User: The target is a Tetracyclin repressor-like C-terminal domain-containing protein from Gammaproteobacteria: MLTDKLKSSLKNPKLNAWDSVNAYFDEAILNVSNKHRSMGCLLVNSLCESINYDKNMKKVVRGALSSIRKAIVARLKEAQSKGKLRKGVSVEFAADVLMNTLHGLRVNSRDGKNAKQLKELIKHSVNTLKK

The starting design is a 94-residue minibinder: SKEEELAELEELFRRALRKLLRIFRRAQAGEADQELPEEDKPTEEELEAMHTIVIMLRYYIDDETAAAVLQADPDDEDAIDKHAKFFAEYIMNN

Computed backbone of the complex, before any changes:
Amino acid sequence: MLTDKLKSSLKNPKLNAWDSVNAYFDEAILNVSNKHRSMGCLLVNSLCESINYDKNMKKVVRGALSSIRKAIVARLKEAQSKGKLRKGVSVEFAADVLMNTLHGLRVNSRDGKNAKQLKELIKHSVNTLKK
Amino acid sequence: SKEEELAELEELFRRALRKLLRIFRRAQAGEADQELPEEDKPTEEELEAMHTIVIMLRYYIDDETAAAVLQADPDDEDAIDKHAKFFAEYIMNN
């Protein structure tokens, strides 16, 4: 699928499940650590917020987010099967935690967090899910 | 060939971006939830390309470039072509 190229770290068979998740978030952190306080951030947020008031945009944005979540779920199921997911944590809840963290990267960057701080947030979020 | 693959991706992104911007403009203009004109309805392939564009704009592309894309006039063929080539090349190189 076309989006599979954008999710290459999540799909990389040479990486174990947690390494693939960490690599994916490292890429995302690099991309959102731009220091520009810009129209682009507002416009991208507006594009994504349109899910709340337009059925046509909902189809586009929700589909995009679902494709990322599915790739994360696949690696979380792999972690679970190898006993690497923390006991009491479902795959679906772990996916929700990671998606919530992913959604928050741009907001946290605008709030003044640098790449190192964002990496620590991701590391903590992943650690709550690891065995 | 890679050259044919790139040209096909450029054309796909051109169609998908133009339609995405029109749909977004309609939502912004208070025409939310209205049935799209037939010419603005995405095919399944175009919808997948739109998903890819959204992911790139949100997570991979710097804010200045994302602003240029989202502010583009969907009827400005030069702007659409420029951005479609950017997306296609991004996918081919990553």

Where do they meet?

Advisor: The binder's helix 2 lies against a largely hydrophobic surface that includes target Leu2, Leu6, Val60, Ala64 and Ile68. Helix 1 covers target Leu47 and Met57, the following loop meets target Tyr53 to Asn56, helix 3 reaches target Leu43 and Arg106, and helix 4 touches target Lys5 and Leu6. All structures and outcomes here are computed, with no experiment behind them.

User: With Tyr59Phe + Ile91Val in the binder, is binding tightened or loosened?

Advisor: Seemingly neither, as predicted, so the starting design remains the baseline. In helix 2, Phe59 loses the tyrosine's hydrogen bonds to target Asn31 and His103 but rests against target Leu65, Ile68, Leu102 and His103. In helix 4, the shorter Val91 keeps target Lys5 and lets go of Leu6.

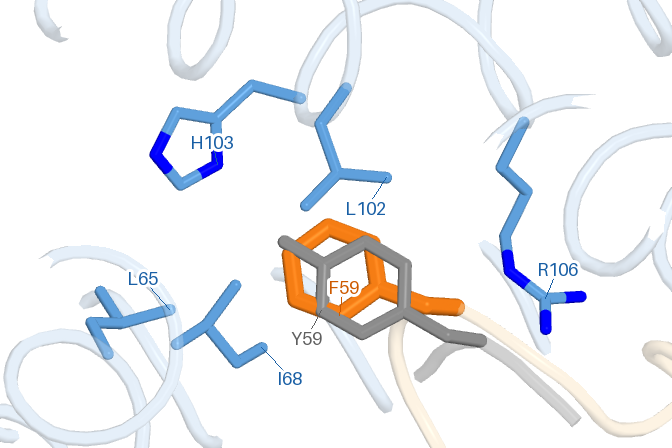
Tyr59Phe, with the old side chain gray, the new one orange, and target Leu65, Ile68, Leu102 and His103 blue. Dashes in these pictures mark polar contacts in a single prediction; the discussion ignores those that don't recur across predictions.

User: What does Gln28Glu + Ala32Gly do to affinity?

Advisor: It leaves predicted affinity alone, and the baseline stands. Gln28 in helix 1 only grazes target Ser46, and Glu28 has no lasting partner. In the loop, Gly32 gives up alanine's packing against target Tyr53 and Asp54, while binder Asp33 loses its hydrogen bonds, apparently at little cost.

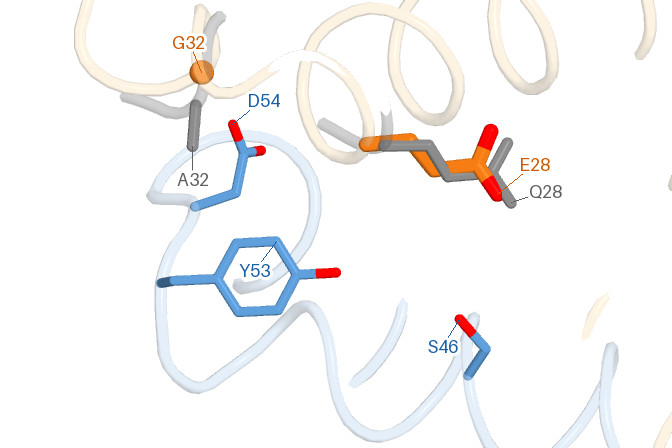
Gln28Glu + Ala32Gly beside target Ser46, Tyr53 and Asp54.

User: Does Ile55Leu hurt binding?

Advisor: No, it is predicted to help, and this mutant becomes the baseline. Both side chains reach from helix 2 to target Thr3, Leu6, Ala64 and Ile68, so the contacts do not explain the gain. Leucine may fit this patch more comfortably, and it generally favors a helix more than isoleucine does.

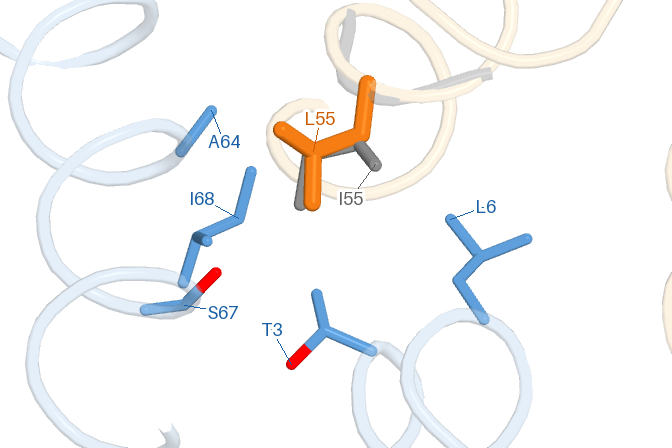
Ile55Leu among target Thr3, Leu6, Ala64 and Ile68.

User: Is binding tighter or looser with Ala49Arg + Asp63His?

Advisor: Looser, by the look of the prediction, so neither is kept. His63 in helix 3 still touches target Gly40 and Cys41 but lacks aspartate's salt bridge to target Arg106. Arg49 in helix 2 leans on target Leu2, which alanine only brushes, while binder Phe13 and Glu48 lose their hold on that leucine. Either substitution could be responsible.

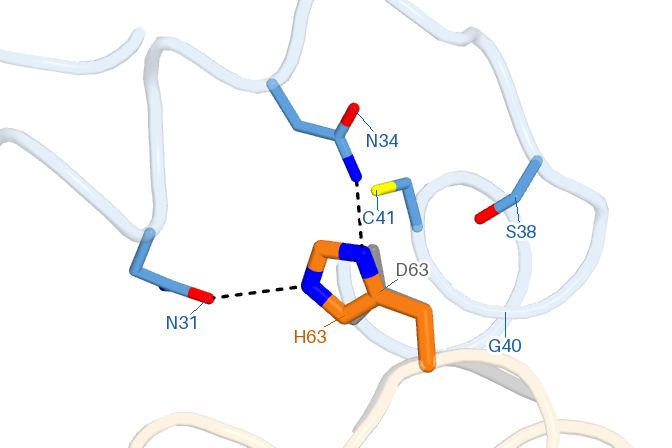
Asp63His near target Asn34, Gly40 and Cys41, with the old binder overlaid on the new pose.

User: How does Glu35Phe + Leu55Phe affect affinity?

Advisor: It sharply reduces predicted affinity, and both are dropped. No reliable bound arrangement emerges, so the new contacts are unknown. Phe35 cannot make the loop's salt bridge to target Lys55, and a rigid ring at binder position 55 may fit poorly between target Leu6 and Ile68, but the two effects cannot be separated.

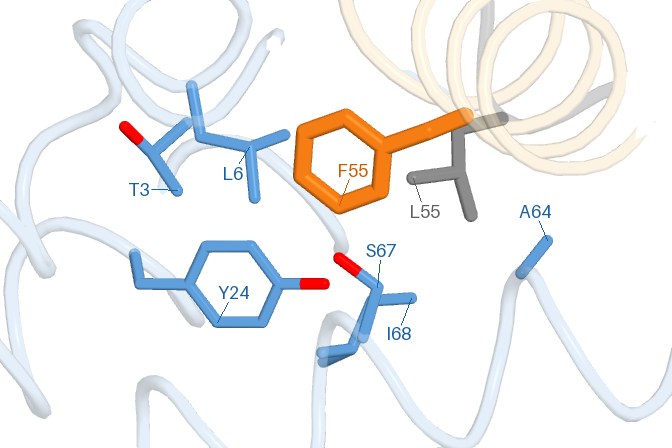
Leu55Phe with target Thr3, Leu6, Ala64 and Ile68.

User: Does Thr52Ala hurt binding?

Advisor: No, modelled binding is essentially unchanged, and the baseline keeps threonine. Thr52 in helix 2 sits against target Leu2 and Leu6, which alanine hardly reaches. That packing appears dispensable.

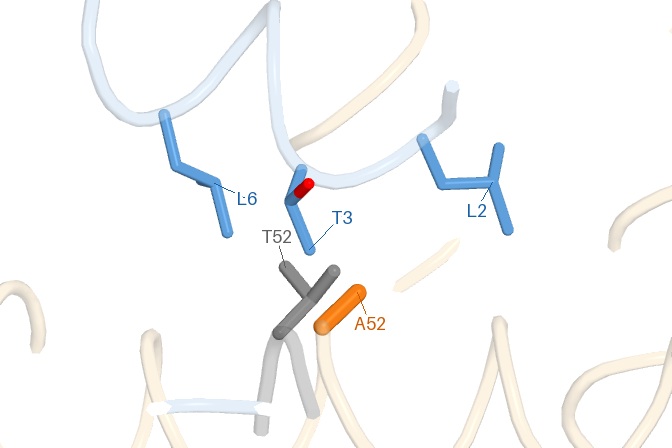
Thr52Ala beside target Leu2, Thr3 and Leu6.

User: With His51Gln, is binding tightened or loosened?

Advisor: Neither, in the prediction, so His51 stays. Glutamine covers the same target residues from helix 2: Val60, Gly63 and Ala64. Binder Arg58 gains a hydrogen bond to target His103 without evident benefit.

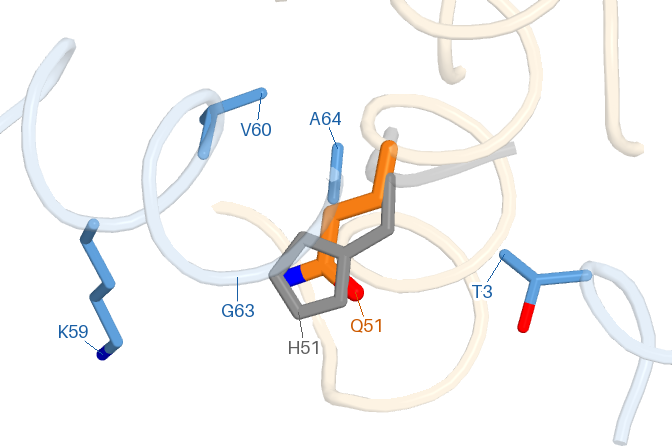
His51Gln facing target Val60, Gly63 and Ala64.

User: What does Leu36Pro + Ala66Lys do to affinity?

Advisor: It greatly reduces computed affinity, and neither carries forward. The mutant cannot be placed on the target with confidence. In the baseline, loop residue Leu36 touches target Asn56, and Ala66 in helix 3 skims target Val44. Proline might distort the loop, or lysine might bring bulk and charge too close to that valine.

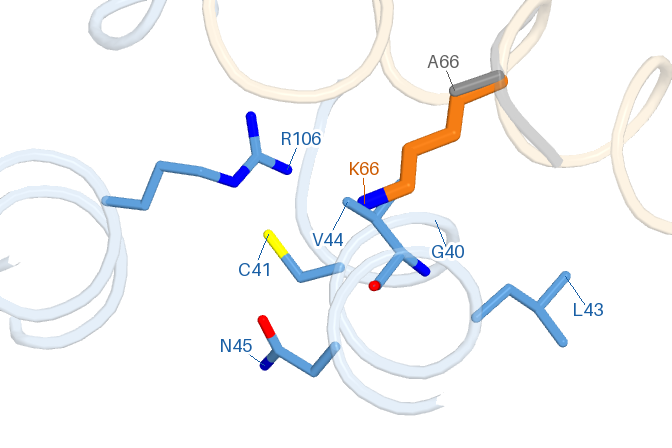
Ala66Lys near target Leu43, Val44 and Arg106, with the mutant overlaid on the earlier pose.

User: Does Thr52Ala + Arg58Leu hurt binding?

Advisor: No, predicted binding improves, and both join Leu55 in the baseline. Arg58 in helix 2 lies against target Val44, Cys48 and Arg106. Leu58 keeps the Cys48 contact and makes a backbone hydrogen bond to that Arg106. Binder Val54, Leu57 and Tyr60 gain contacts with target Val61, Leu47 and Ala28, respectively, while Ala52 again makes little contact.

Since Thr52Ala alone is neutral, Arg58Leu is the likely contributor, though the two may cooperate. Removing a positive charge beside target Arg106 may let the helix settle more snugly.

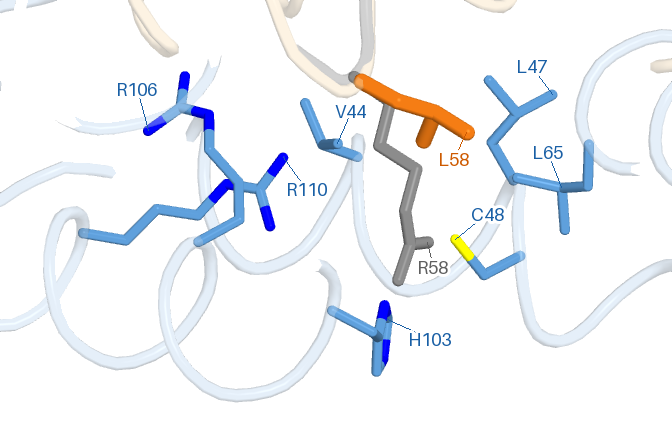
Arg58Leu among target Val44, Leu47, Cys48, Arg106 and Arg110.

User: Does Phe24Trp tighten binding or loosen it?

Advisor: Seemingly neither, as modelled, so the baseline holds. Both rings reach from helix 1 to target Ser46, Leu47 and Met57. Tryptophan adds target Ser50, suggesting spare room but little reward for filling it.

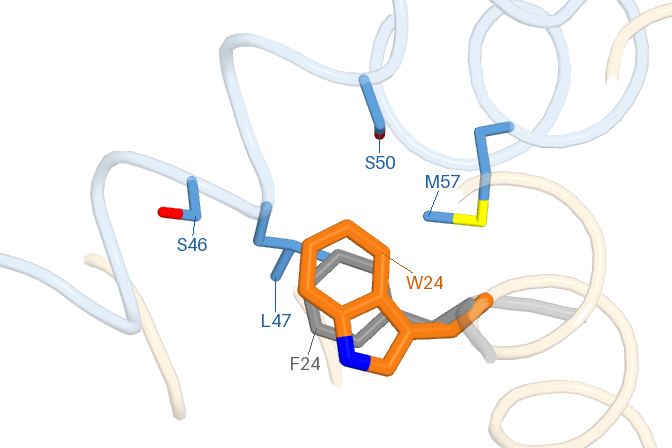
Phe24Trp beside target Ser46, Leu47, Ser50 and Met57.

User: What happens to affinity with Glu48Asp?

Advisor: It is expected to stay about level, and Glu48 remains. The shorter acid in helix 2 preserves the packing against target Met1 and Leu2 and the hydrogen bond to that leucine's backbone.

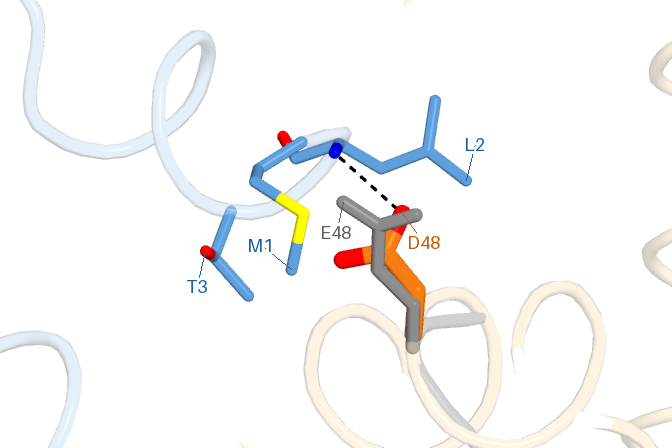
Glu48Asp next to target Met1, Leu2 and Thr3.

User: Does Tyr90Lys hurt binding?

Advisor: No, predicted binding hardly moves, and the baseline is unchanged. Tyr90 in helix 4 touches target Leu6, whereas lysine finds no stable partner. Helix 2 also covers that leucine, which may make the tyrosine redundant.

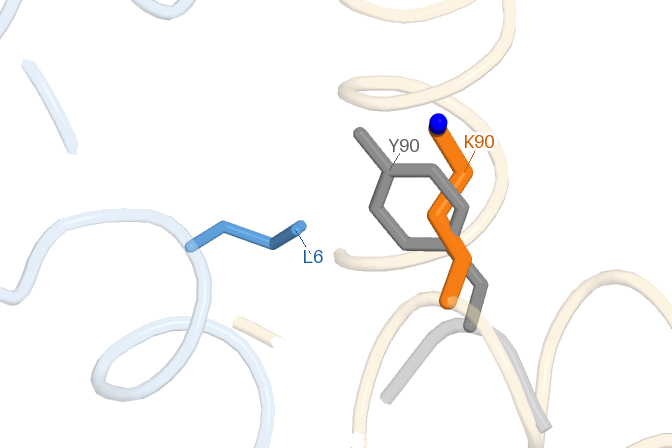
Tyr90Lys near target Leu6.

User: With Leu57Met, is binding tightened or loosened?

Advisor: Neither, by the prediction, so it is not adopted. Leu57 in helix 2 rests on target Leu47, while the more flexible methionine only grazes target Val44, Leu47 and Arg106.

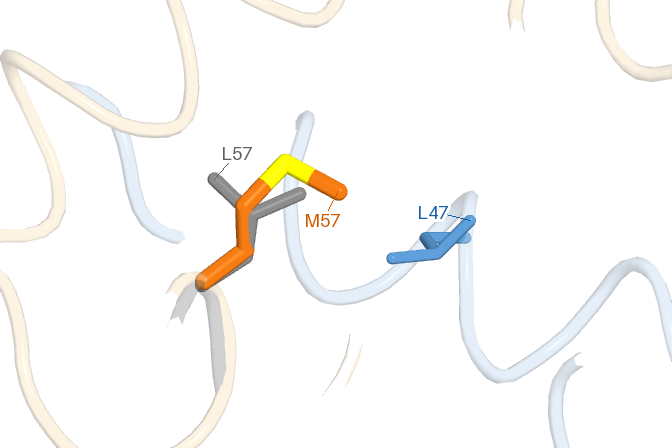
Leu57Met beside target Leu47.

User: And what does Leu57Ala do to affinity?

Advisor: It leaves computed affinity alone, and Leu57 stays. Alanine loses the contact with target Leu47 altogether. Together with the methionine mutant, this suggests that the position contributes little.

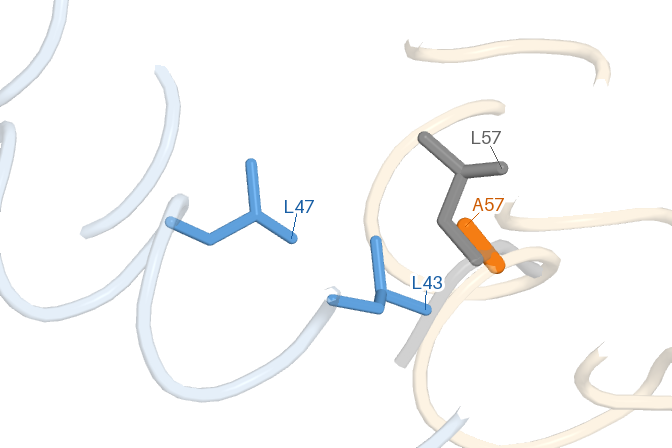
Leu57Ala with target Leu43 and Leu47.

User: Does Leu55Trp + Tyr59Met hurt binding?

Advisor: Yes, it hurts predicted binding, and both are discarded. Trp55 keeps target Thr3, Leu6 and Ile68 but trades Ala64 for Ser67. Met59 leaves the tyrosine's site at target Ile68, Leu102 and Arg106 for target Tyr24 and Ala28. Binder Glu48 also loses target Leu2. The bulky tryptophan may displace helix 2, but losing the ring at position 59 could matter too.

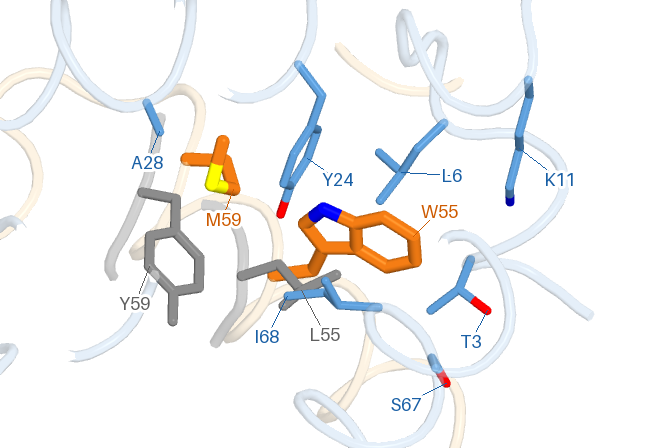
Leu55Trp + Tyr59Met among target Leu6, Tyr24, Ala28, Ser67 and Ile68.

User: Is binding tighter or looser with Ala27Ile?

Advisor: Apparently neither, as computed, so Ala27 remains. Isoleucine in helix 1 adds target Tyr53 and Met57 to alanine's contact with target Asp54, while binder Ala32 loses touch with that aspartate. More contact need not mean a better interface.

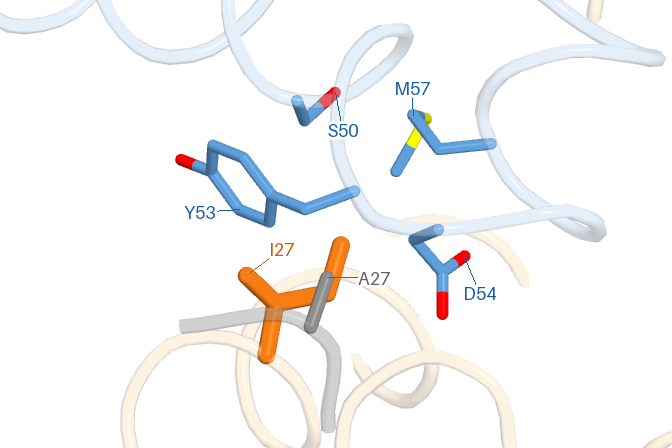
Ala27Ile beside target Tyr53, Asp54 and Met57.

User: What does Asp33Glu do to affinity?

Advisor: Predicted affinity stays put, as does the baseline. Loop residue Asp33 hydrogen-bonds with target Asp54 and Lys55, but also puts its negative charge near that aspartate. Glu33 has no persistent contact, so lost bonds and relieved repulsion may cancel.

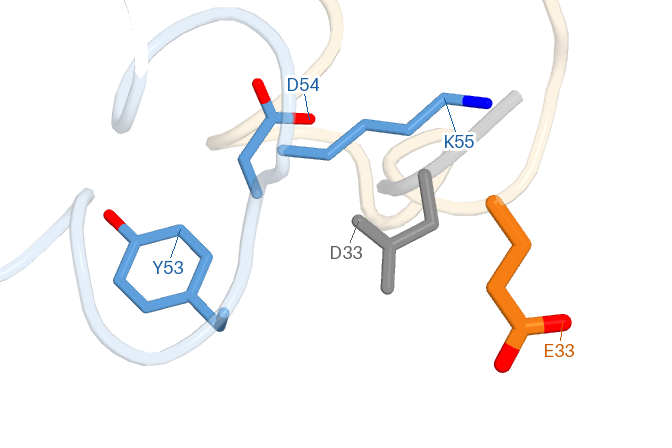
Asp33Glu near target Tyr53, Asp54 and Lys55.

User: Does Glu35Asp hurt binding?

Advisor: No, modelled binding is much the same, and Glu35 is retained. Either acid forms the loop's salt bridge to target Lys55, so side-chain length seems unimportant here.

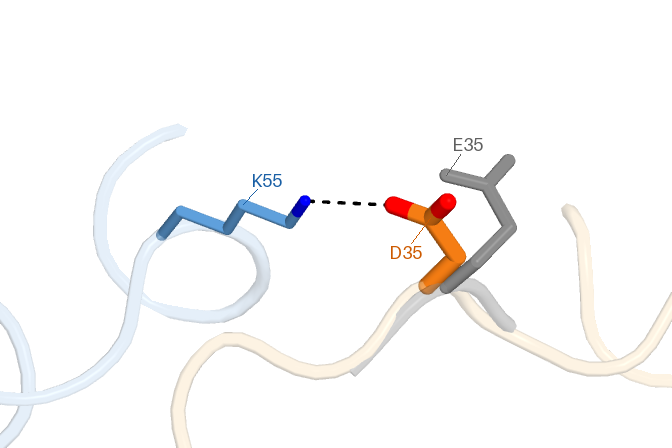
Glu35Asp facing target Lys55.

User: With Tyr60Ser, is binding tightened or loosened?

Advisor: Tightened, by the look of the prediction, and Ser60 enters the baseline. Tyr60 in helix 2 touches target Leu6, Tyr24 and Ala28, hydrogen-bonding to the first two. Serine merely brushes target Leu6 and Val32, while binder Tyr59 picks up target Ala28. The contacts do not readily explain the gain, though a smaller residue may relieve crowding.

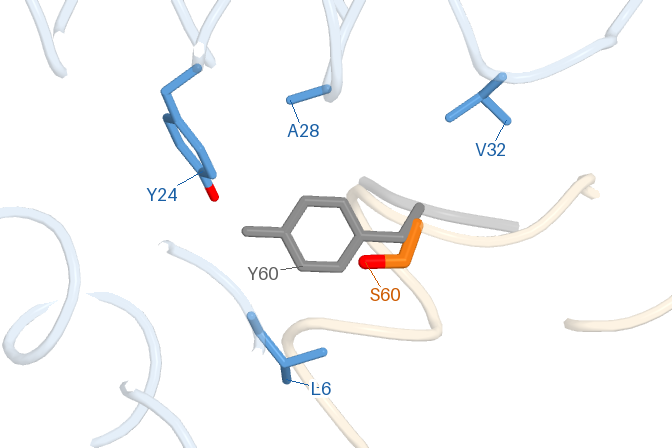
Tyr60Ser among target Leu6, Tyr24, Ala28 and Val32.

User: Which design is best overall?

Advisor: The one carrying Thr52Ala + Ile55Leu + Arg58Leu + Tyr60Ser, which has a confidently modelled interface and is predicted to bind far better than the starting design: SKEEELAELEELFRRALRKLLRIFRRAQAGEADQELPEEDKPTEEELEAMHAIVLMLLYSIDDETAAAVLQADPDDEDAIDKHAKFFAEYIMNN

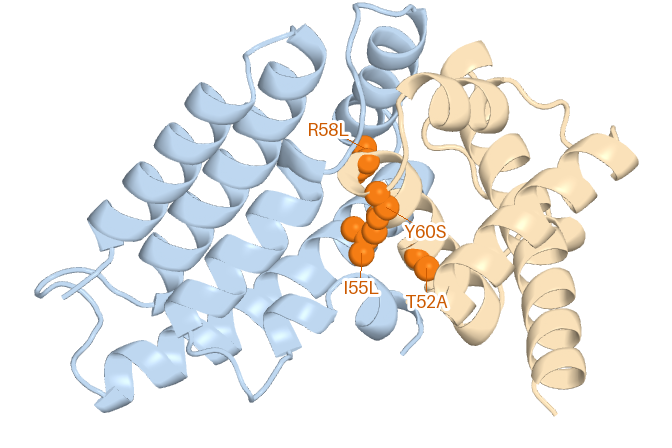
The final complex, with the target pale blue, the binder pale orange and the substituted side chains as orange spheres.

User: What does this target want from a binder?

Advisor: The predictions favor a hydrophobic face on helix 2 with carefully sized side chains. That means leucine at 55 against target Leu6, Ala64 and Ile68, leucine over arginine at 58 beside target Cys48 and Arg106, and serine over tyrosine at 60. Tyrosine or phenylalanine at 59 covers target Leu102. On the flanks, binder Phe24 and Leu70 meet target Leu47, although position 70 is untested.

The favored designs also keep acids at binder position 35, opposite target Lys55, and at 63, opposite target Arg106 and Arg110. Binder positions 24, 27, 28, 32, 33, 48, 51, 52, 57, 90 and 91 tolerate the substitutions tried.

The predictions disfavor mutants that put a large ring at 55, remove either acid, or combine proline at 36 with lysine at 66. Each warning comes from paired substitutions, with Arg49 and Met59 also among the suspects, so no single change can take the blame.